Reshaping a minibinder for a Synechococcus J domain-containing protein

A site that mixes greasy side chains with charged ones poses a double problem: a binder must cover the nonpolar surface while leaving the polar groups with partners to replace the water they lose. The site considered here, on a J domain-containing protein from Synechococcus, sets aromatic rings and leucines among arginines, lysines and exposed backbone.

The target sequence is: MPGISERELSTALNAATDHWVNLYGTTANEAVLEAAMVWLGQDIWPQSDQAEGRPFTWSALEHWILECAPSWPAGPPSFERVMVAAGLLEDPFSTATLCIRLPTLIRRFVHRFRRRRQGTSFQTLEHTMTLQGALKVLEIPFVAGERLTLKRIREAYREQAQLHHPDSGGSADTMRRLNEAYQLLKELYRKSA

The starting binder, 63 residues long, is: DSLEEKEEKYFNMFEFIRGMFLDLMENAEGGSEEEIYRIYRREMSQVLDDFEFFLFAHGRSAQ

This is the structural model for those sequences.
């Protein structure tokens, strides 16, 4: 069975910890860990080949992990272990990409937790760019007291489009997101014109 | 960014988007006011959710 090296595992565990600290300014607390364990057992484990229709237990998961990652650290569950375990469960054979996948896994956990607290479906929201997302893509700062106009939005779009045009080294994905942000804001301001 | 700096960024985001929608509502064309208000409620709810999770991650929000 292919396995994760000790260096890859240590790097992934540190990457998960560092990403969370970068987002929230502190390590994951006990409540965050509990929520992550619930997410792992409800959203990740059942979709994995390792579940074979069985309910999630940390012990069952660790038994499998120790077969493919003998250097798995001893001790109780932790947030970084939950995130790395989720990554291994989703793709146990592509361990070299694990660190790159961890930010996405953490974001999925956060979105799922927020859905549970609000009782709403984030799947609908994830398919549509939000207003705050559009403003961030256009790099329009959130300055209290400042008024946003369609002229300012158009100017911001032109600036970003010039910087990120494929001829200037930009990517098609970046241009697509810029166009989406601009269309969302134009449509909103059309309702007011 | 310190905890205070992140809290201030959320406050600025709330106030900016709120001000934006107050202007849009003031200039709304007939029949569009309710739709603009519905979008405002949705977007502010998203900002509030982000902030509540930020507080939860810092151990300041009850479960």
């Amino acid at each position: 069975m292919p396995g994760i090296s000790e260096r890859e595992l240590s790097t992934a565990l540190n990457a998960a910890t560092d990403h969370w600290v970068n987002l929230y300014g502190t390590t994951a607390n006990e409540a965050v860990l509990e929520a992550a364990m619930v997410w792992l057992g409800q959203d990740i484990w059942p979709q994995s080949d390792q579940a074979e229709g069985r309910p999630f237990t940390w012990s069952a998961l660790e038994h499998w992990i120790l077969e493919c990652a003998p250097s798995w650290p001893a001790g109780p569950p932790s947030f970084e272990r939950v995130m790395v375990a989720a990554g291994l469960l989703e793709d146990p054979f592509s361990t070299a990409t694990l660190c790159i996948r961890l930010p996405t896994l953490i974001r999925r956990f956060v979105h799922r937790f927020r859905r549970r607290r609000q009782g709403t479906s984030f799947q609908t929201l994830e398919h549509t760019m939000t207003l705050q997302g559009a403003l961030k893509v256009l790099e329009i700062p959130f300055v209290a007291g400042e008024r946003l106009t369609l002229k300012r939005i158009r100017e911001a779009y032109r600036e970003q489009a010039q910087l990120h045009h494929p001829d200037s080294g930009g990517s098609a994905d970046t241009m697509r997101r810029l166009n989406e942000a601009y269309q969302l804001l134009k449509e909103l301001y059309r309702k007011s014109a | 960014d310190s905890l205070e700096e992140k809290e201030e960024k959320y406050f600025n985001m709330f106030e900016f988007i709120r001000g934006m929608f107050l202007d849009l509502m003031e200039n709304a064309e007939g029949g569009s006011e309710e739709e603009i208000y519905r979008i405002y409620r949705r977007e502010m709810s998203q900002v509030l959710d982000d902030f509540e999770f930020f507080l939860f991650a810092h151990g300041r929000s009850a479960q």

All structures here are models, so read every effect on binding as a prediction, not a measurement.

The binder has two helices. The first lies mainly against target Leu131, Phe142, Leu148 and Leu188, while the second runs from target Lys191 past Arg114 to Tyr24. Each candidate makes substitutions in the best binder so far, called the parent, and is compared with it.

Owing to K6R + Q46I, the modelled complex strengthens greatly. Binder Lys6 hydrogen-bonds to the backbone of target Asn22, and Arg6 reaches that of target Leu23 as well, as suits a guanidinium group with several donors. On the second helix, Gln46 only grazes the target, whereas the nonpolar Ile46 packs against target Thr130. Either could supply the gain, and both pass into the new parent.

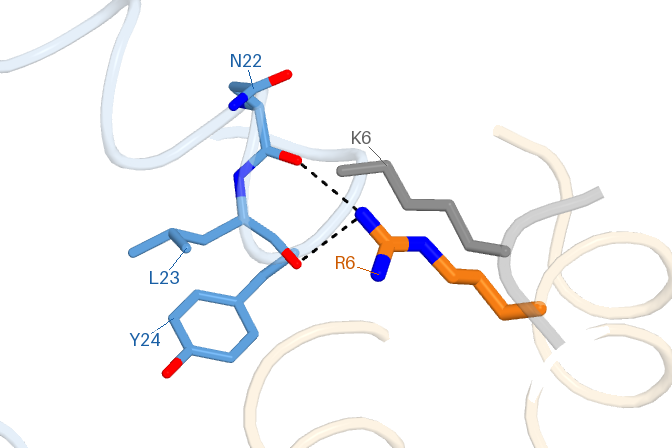
K6R beside target Asn22, Leu23 and Tyr24, with the old side chain in gray, the new one in orange and target residues in blue. Only one of the repeated predictions is pictured each time, with dashes for its possible hydrogen bonds; the text follows the consensus of the predictions, so the two can differ.

When you put S32N + Q63L into the binder, predicted affinity falls. Binder Asn32 keeps the serine's hydrogen bond to the backbone of target Lys191 and adds packing there, and the terminal Leu63 settles on target Phe113 and Arg117. Elsewhere some contacts form and others lapse, including a backbone hydrogen bond from binder Asp49 to target Arg114. The local contacts do not explain the decline, and the parent stays.

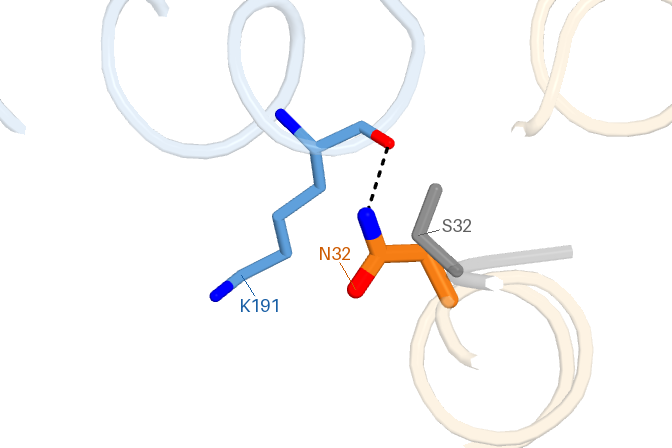
S32N next to target Lys191.

I17F + H58N yields a binder expected to grip the target more firmly than the parent does. Binder Ile17 touches only target Phe142, but the larger ring of Phe17 also spans Leu131, Gln132 and Leu135, plausibly filling a nonpolar space. Binder Asn58 trades the histidine's packing on target Gly25 and Thr26 for a hydrogen bond to the backbone of Tyr24. The credit cannot be divided, and the pair is carried forward.

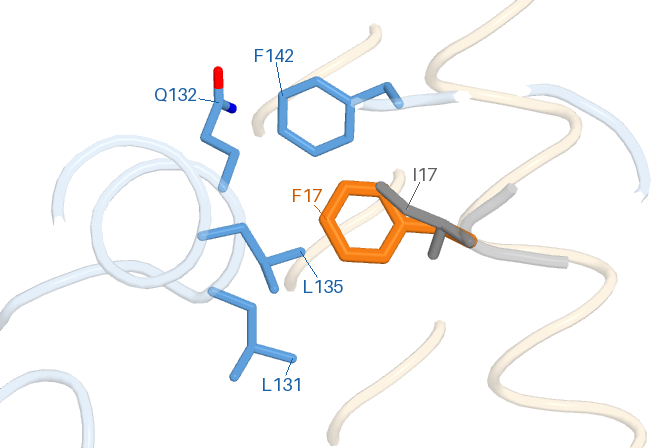
I17F among target Leu131, Gln132, Leu135 and Phe142.

The binder with M20V + A57L is a far weaker predicted hit than the parent. Binder Met20 reaches target Leu148 and Tyr189, while the shorter Val20 keeps only Leu148. Binder Ala57 sits on target Tyr24 and hydrogen-bonds through its backbone to target Asn29; Leu57 gains target Trp20 but loses that bond. One side chain may be too short and the other too bulky. Neither is kept.

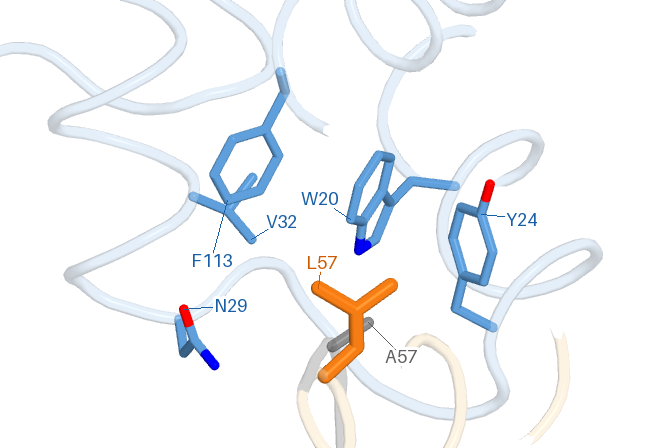
A57L with target Trp20, Tyr24, Asn29, Val32 and Phe113.

The binder bearing F17I + D23Q + A57F is predicted to underperform the parent badly. The model finds no reliable placement, so only the parent's contacts can guide us. Ile17 gives up the ring in the first helix, neutral Gln23 cannot keep the aspartate's salt bridge with target Arg147, and Phe57 again puts bulk where an alanine fits against target Tyr24. The parent remains.

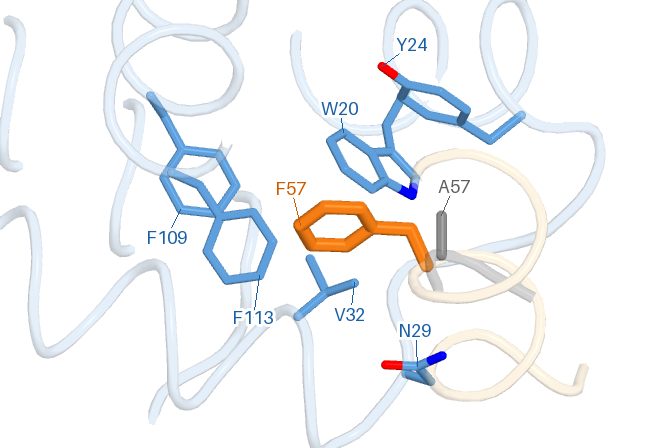
A57F laid onto the parent's pose, near target Trp20, Tyr24, Asn29, Val32, Phe109 and Phe113.

As a result of F16I + F17I + E29S, much predicted affinity is lost, and the binding position becomes uncertain. In the parent, binder Phe16 packs on target Leu135, Phe142, Val143 and Leu148, alongside Phe17. Isoleucines probably cannot cover the same area. Loop residue Glu29 rests on target Ala193 and makes a main-chain hydrogen bond with Lys191, so its replacement may also matter. The candidate is dropped.

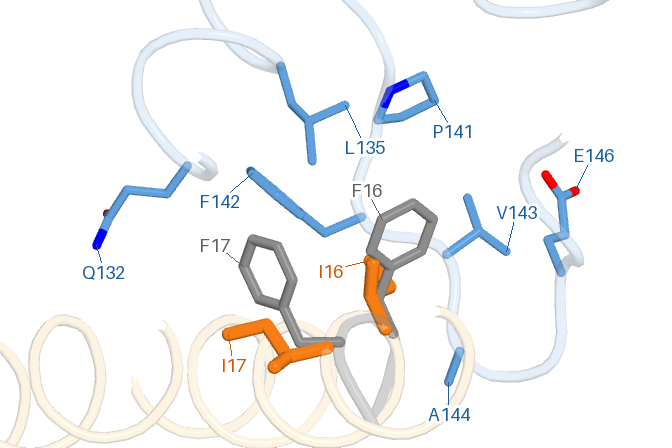
F16I + F17I laid onto the parent's pose, facing target Gln132, Leu135, Pro141, Phe142, Val143, Ala144 and Glu146.

Owing to S45E + F54L + Q63L, the complex is predicted to strengthen. Binder position 45 has no lasting target contact as serine or glutamate, Leu54 packs on target Tyr24 as the phenylalanine does, and Leu63 only brushes target Phe113 and Arg117, against which Gln63 packs in this parent. These contacts offer no explanation, though glutamate generally favors a helix more than serine does. Q63L also appears in the weaker S32N + Q63L candidate, so its own value is unclear. All three enter the new parent.

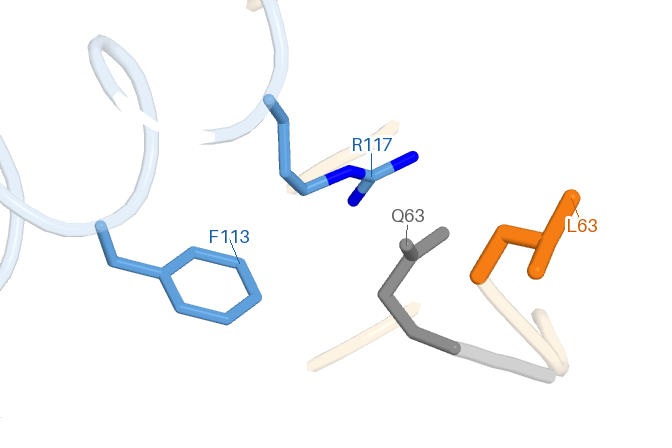
Q63L near target Phe113 and Arg117.

When you put N27K + D50G into the binder, computed affinity falls sharply. Binder Asn27 has a backbone hydrogen bond to target Ser192, which Lys27 scarcely touches. Gly50 loses the aspartate's salt bridge with target Arg114 and hydrogen bond to Gln132, and glycine tends to loosen a helix. The binder shifts, shedding further contacts at target Leu188, Lys191 and Ser192. The parent is retained.

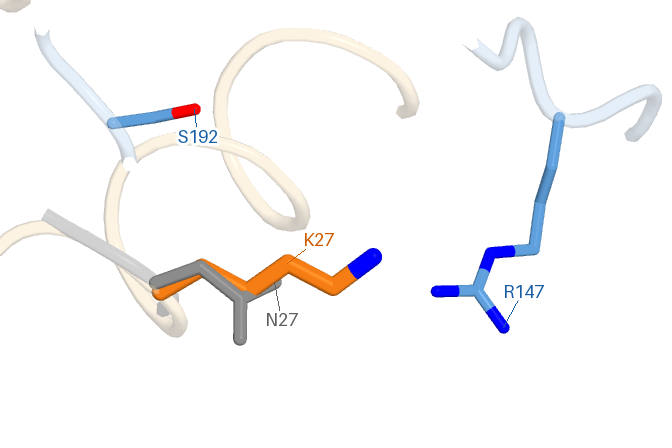
N27K near target Arg147 and Ser192, with the parent laid onto the candidate's pose.

F16M + D49S yields a binder expected to hold the target less firmly than the parent. Binder Met16 keeps target Phe142 and Leu148 but misses Leu135 and Val143, suggesting that a flexible chain fills this space less well than a ring. Binder Ser49 hydrogen-bonds to target Arg114, but lacks the aspartate's salt bridge there and its contacts with Gln118 and Phe122. Both are set aside.

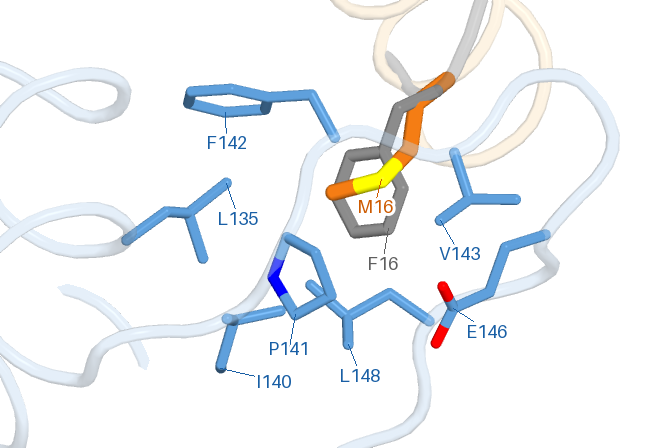
F16M among target Leu135, Ile140, Pro141, Phe142, Val143, Glu146 and Leu148.

The binder with M13V + R42L + V47H is a much weaker hit in the model, which cannot place it convincingly. In the parent, binder Met13 packs on target Gln132 and Phe142, Arg42 lies on target Leu125, and Val47 just skims target Gln132. Valine may lack the methionine's reach, or histidine may crowd the space near Gln132, but the cause is unresolved. The parent stands.

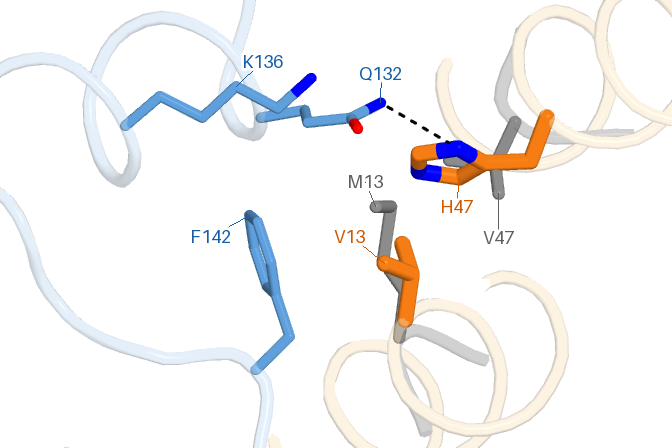
M13V + V47H near target Gln132, Lys136 and Phe142.

The binder bearing D23E + A28Q is computed to underperform the parent. Binder Glu23 preserves the salt bridge with target Arg147, and Gln28, like the alanine, hardly meets target Lys191 or Ser192. The reason is not evident at either position, although binder Glu29 loses its main-chain bond to target Lys191 and Ile46 leaves target Thr130. Neither substitution is adopted.

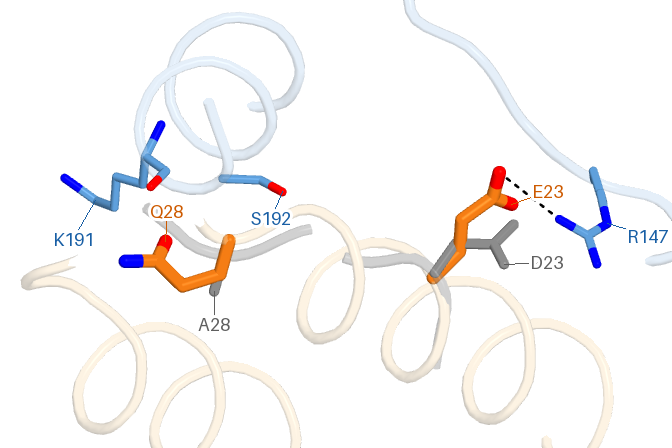
D23E + A28Q with target Arg147, Lys191 and Ser192.

As a result of F16R + L24M, a large amount of predicted affinity is lost, and no dependable complex emerges. Arg16 would put a charge into the nonpolar cluster around target Leu135 and Phe142, a likely penalty. Met24 replaces a binder leucine that packs on target Leu188 and Tyr189 and bonds through its backbone to Ser192, so it may share the blame. The parent is unchanged.

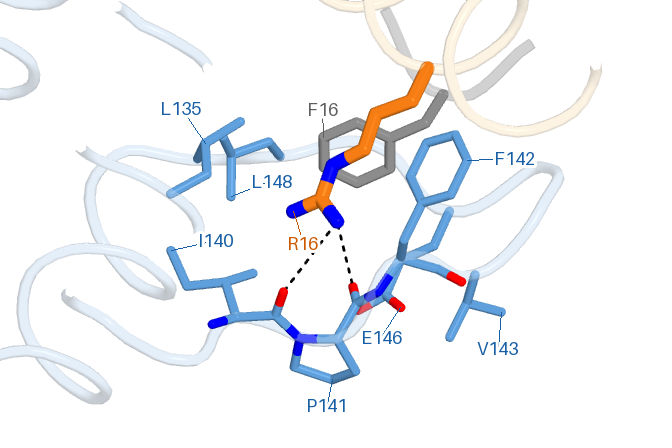
F16R among target Leu135, Ile140, Pro141, Phe142, Val143, Glu146 and Leu148.

Owing to R6K + E15A + L63R, the modelled complex weakens. Binder Lys6 still hydrogen-bonds to the backbone of target Asn22 but only packs against target Leu23. Binder Ala15 touches target Ala144 as the glutamate does, and Arg63 forms no stable contact where the leucine had little. This agrees with the earlier hint that arginine suits position 6, without isolating it. The parent keeps its place.

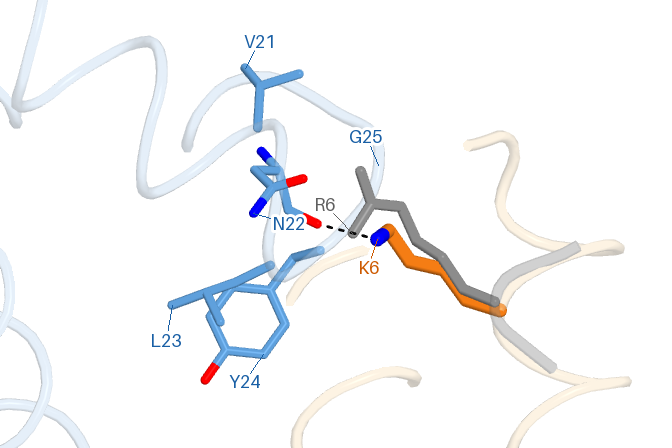
R6K beside target Val21, Asn22, Leu23, Tyr24 and Gly25.

When you put F16R + E43D + I46Q into the binder, predicted affinity drops steeply, again without a trustworthy placement. Beyond the charge at position 16, the shorter Asp43 may not reach the backbone of target Leu131 and Gln132, to which Glu43 hydrogen-bonds. Gln46 removes the isoleucine that packs on target Leu125 and Thr130. None is carried forward.

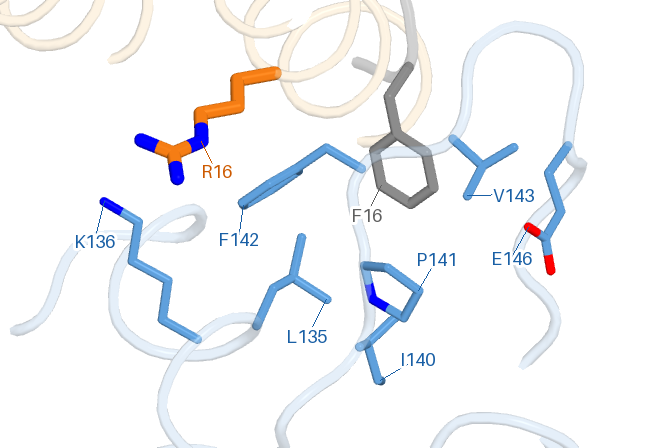
F16R laid onto the parent's pose, near target Leu135, Lys136, Ile140, Pro141, Phe142, Val143 and Glu146.

D1N + E35R + F56M yields a binder predicted to grip less firmly than the parent. Binder position 1 only grazes target Gly25 either way. Binder Arg35 exchanges the glutamate's salt bridge with target Lys191 for hydrogen bonds to nearby target backbone, but sits close to the like charge of target Arg190. Binder Met56 keeps target Asn29, Val32 and Phe113 while losing Ala31, and binder Phe21 leaves target Leu131 and Leu188. Repulsion and thinner packing may both contribute, and the parent stays.

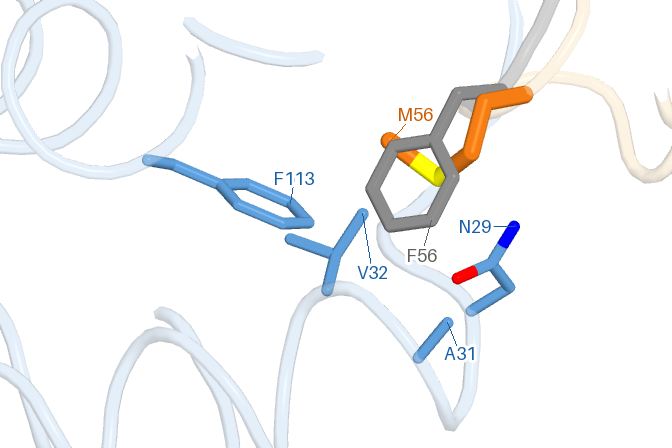
F56M with target Asn29, Ala31, Val32 and Phe113.

The best design overall carries K6R + I17F + S45E + Q46I + F54L + H58N + Q63L. It has a confidently modelled interface and is predicted to bind far better than the starting binder.

Its sequence is: DSLEEREEKYFNMFEFFRGMFLDLMENAEGGSEEEIYRIYRREMEIVLDDFEFLLFANGRSAL

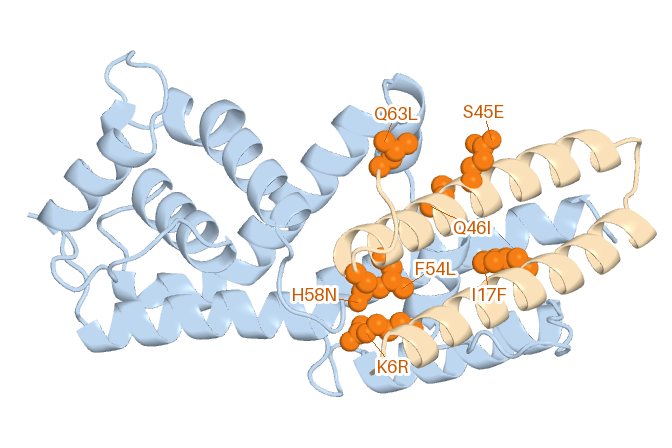
The whole final complex, with the target in pale blue, the binder in pale orange and side chains that differ from the start as orange spheres.

Since every candidate changes several residues, the preferences that follow are inferences. On the binder's first helix, the predictions favor a broad nonpolar face: aromatic rings at 16 and 17 against target Leu135 and Phe142, long methionines at 13 and 20, and Phe21 and Leu24 on target Leu188. On the second, they favor a nonpolar residue at 46, a small one at 57, and the rings of Phe53 and Phe56 against target Phe113 and its neighbors.

Around this packing, the models favor acidic binder residues facing the target's positive charges: Asp23 with Arg147, Glu35 with Lys191, and Asp49 and Asp50 with Arg114. Binder Arg6, Glu43 and Asn58 supply hydrogen bonds to exposed target backbone. The changes to avoid, on these predictions, are a charge or a smaller side chain at 16, shortening the other nonpolar residues of the first helix, bulk at 57, and removing or reversing the acidic partners.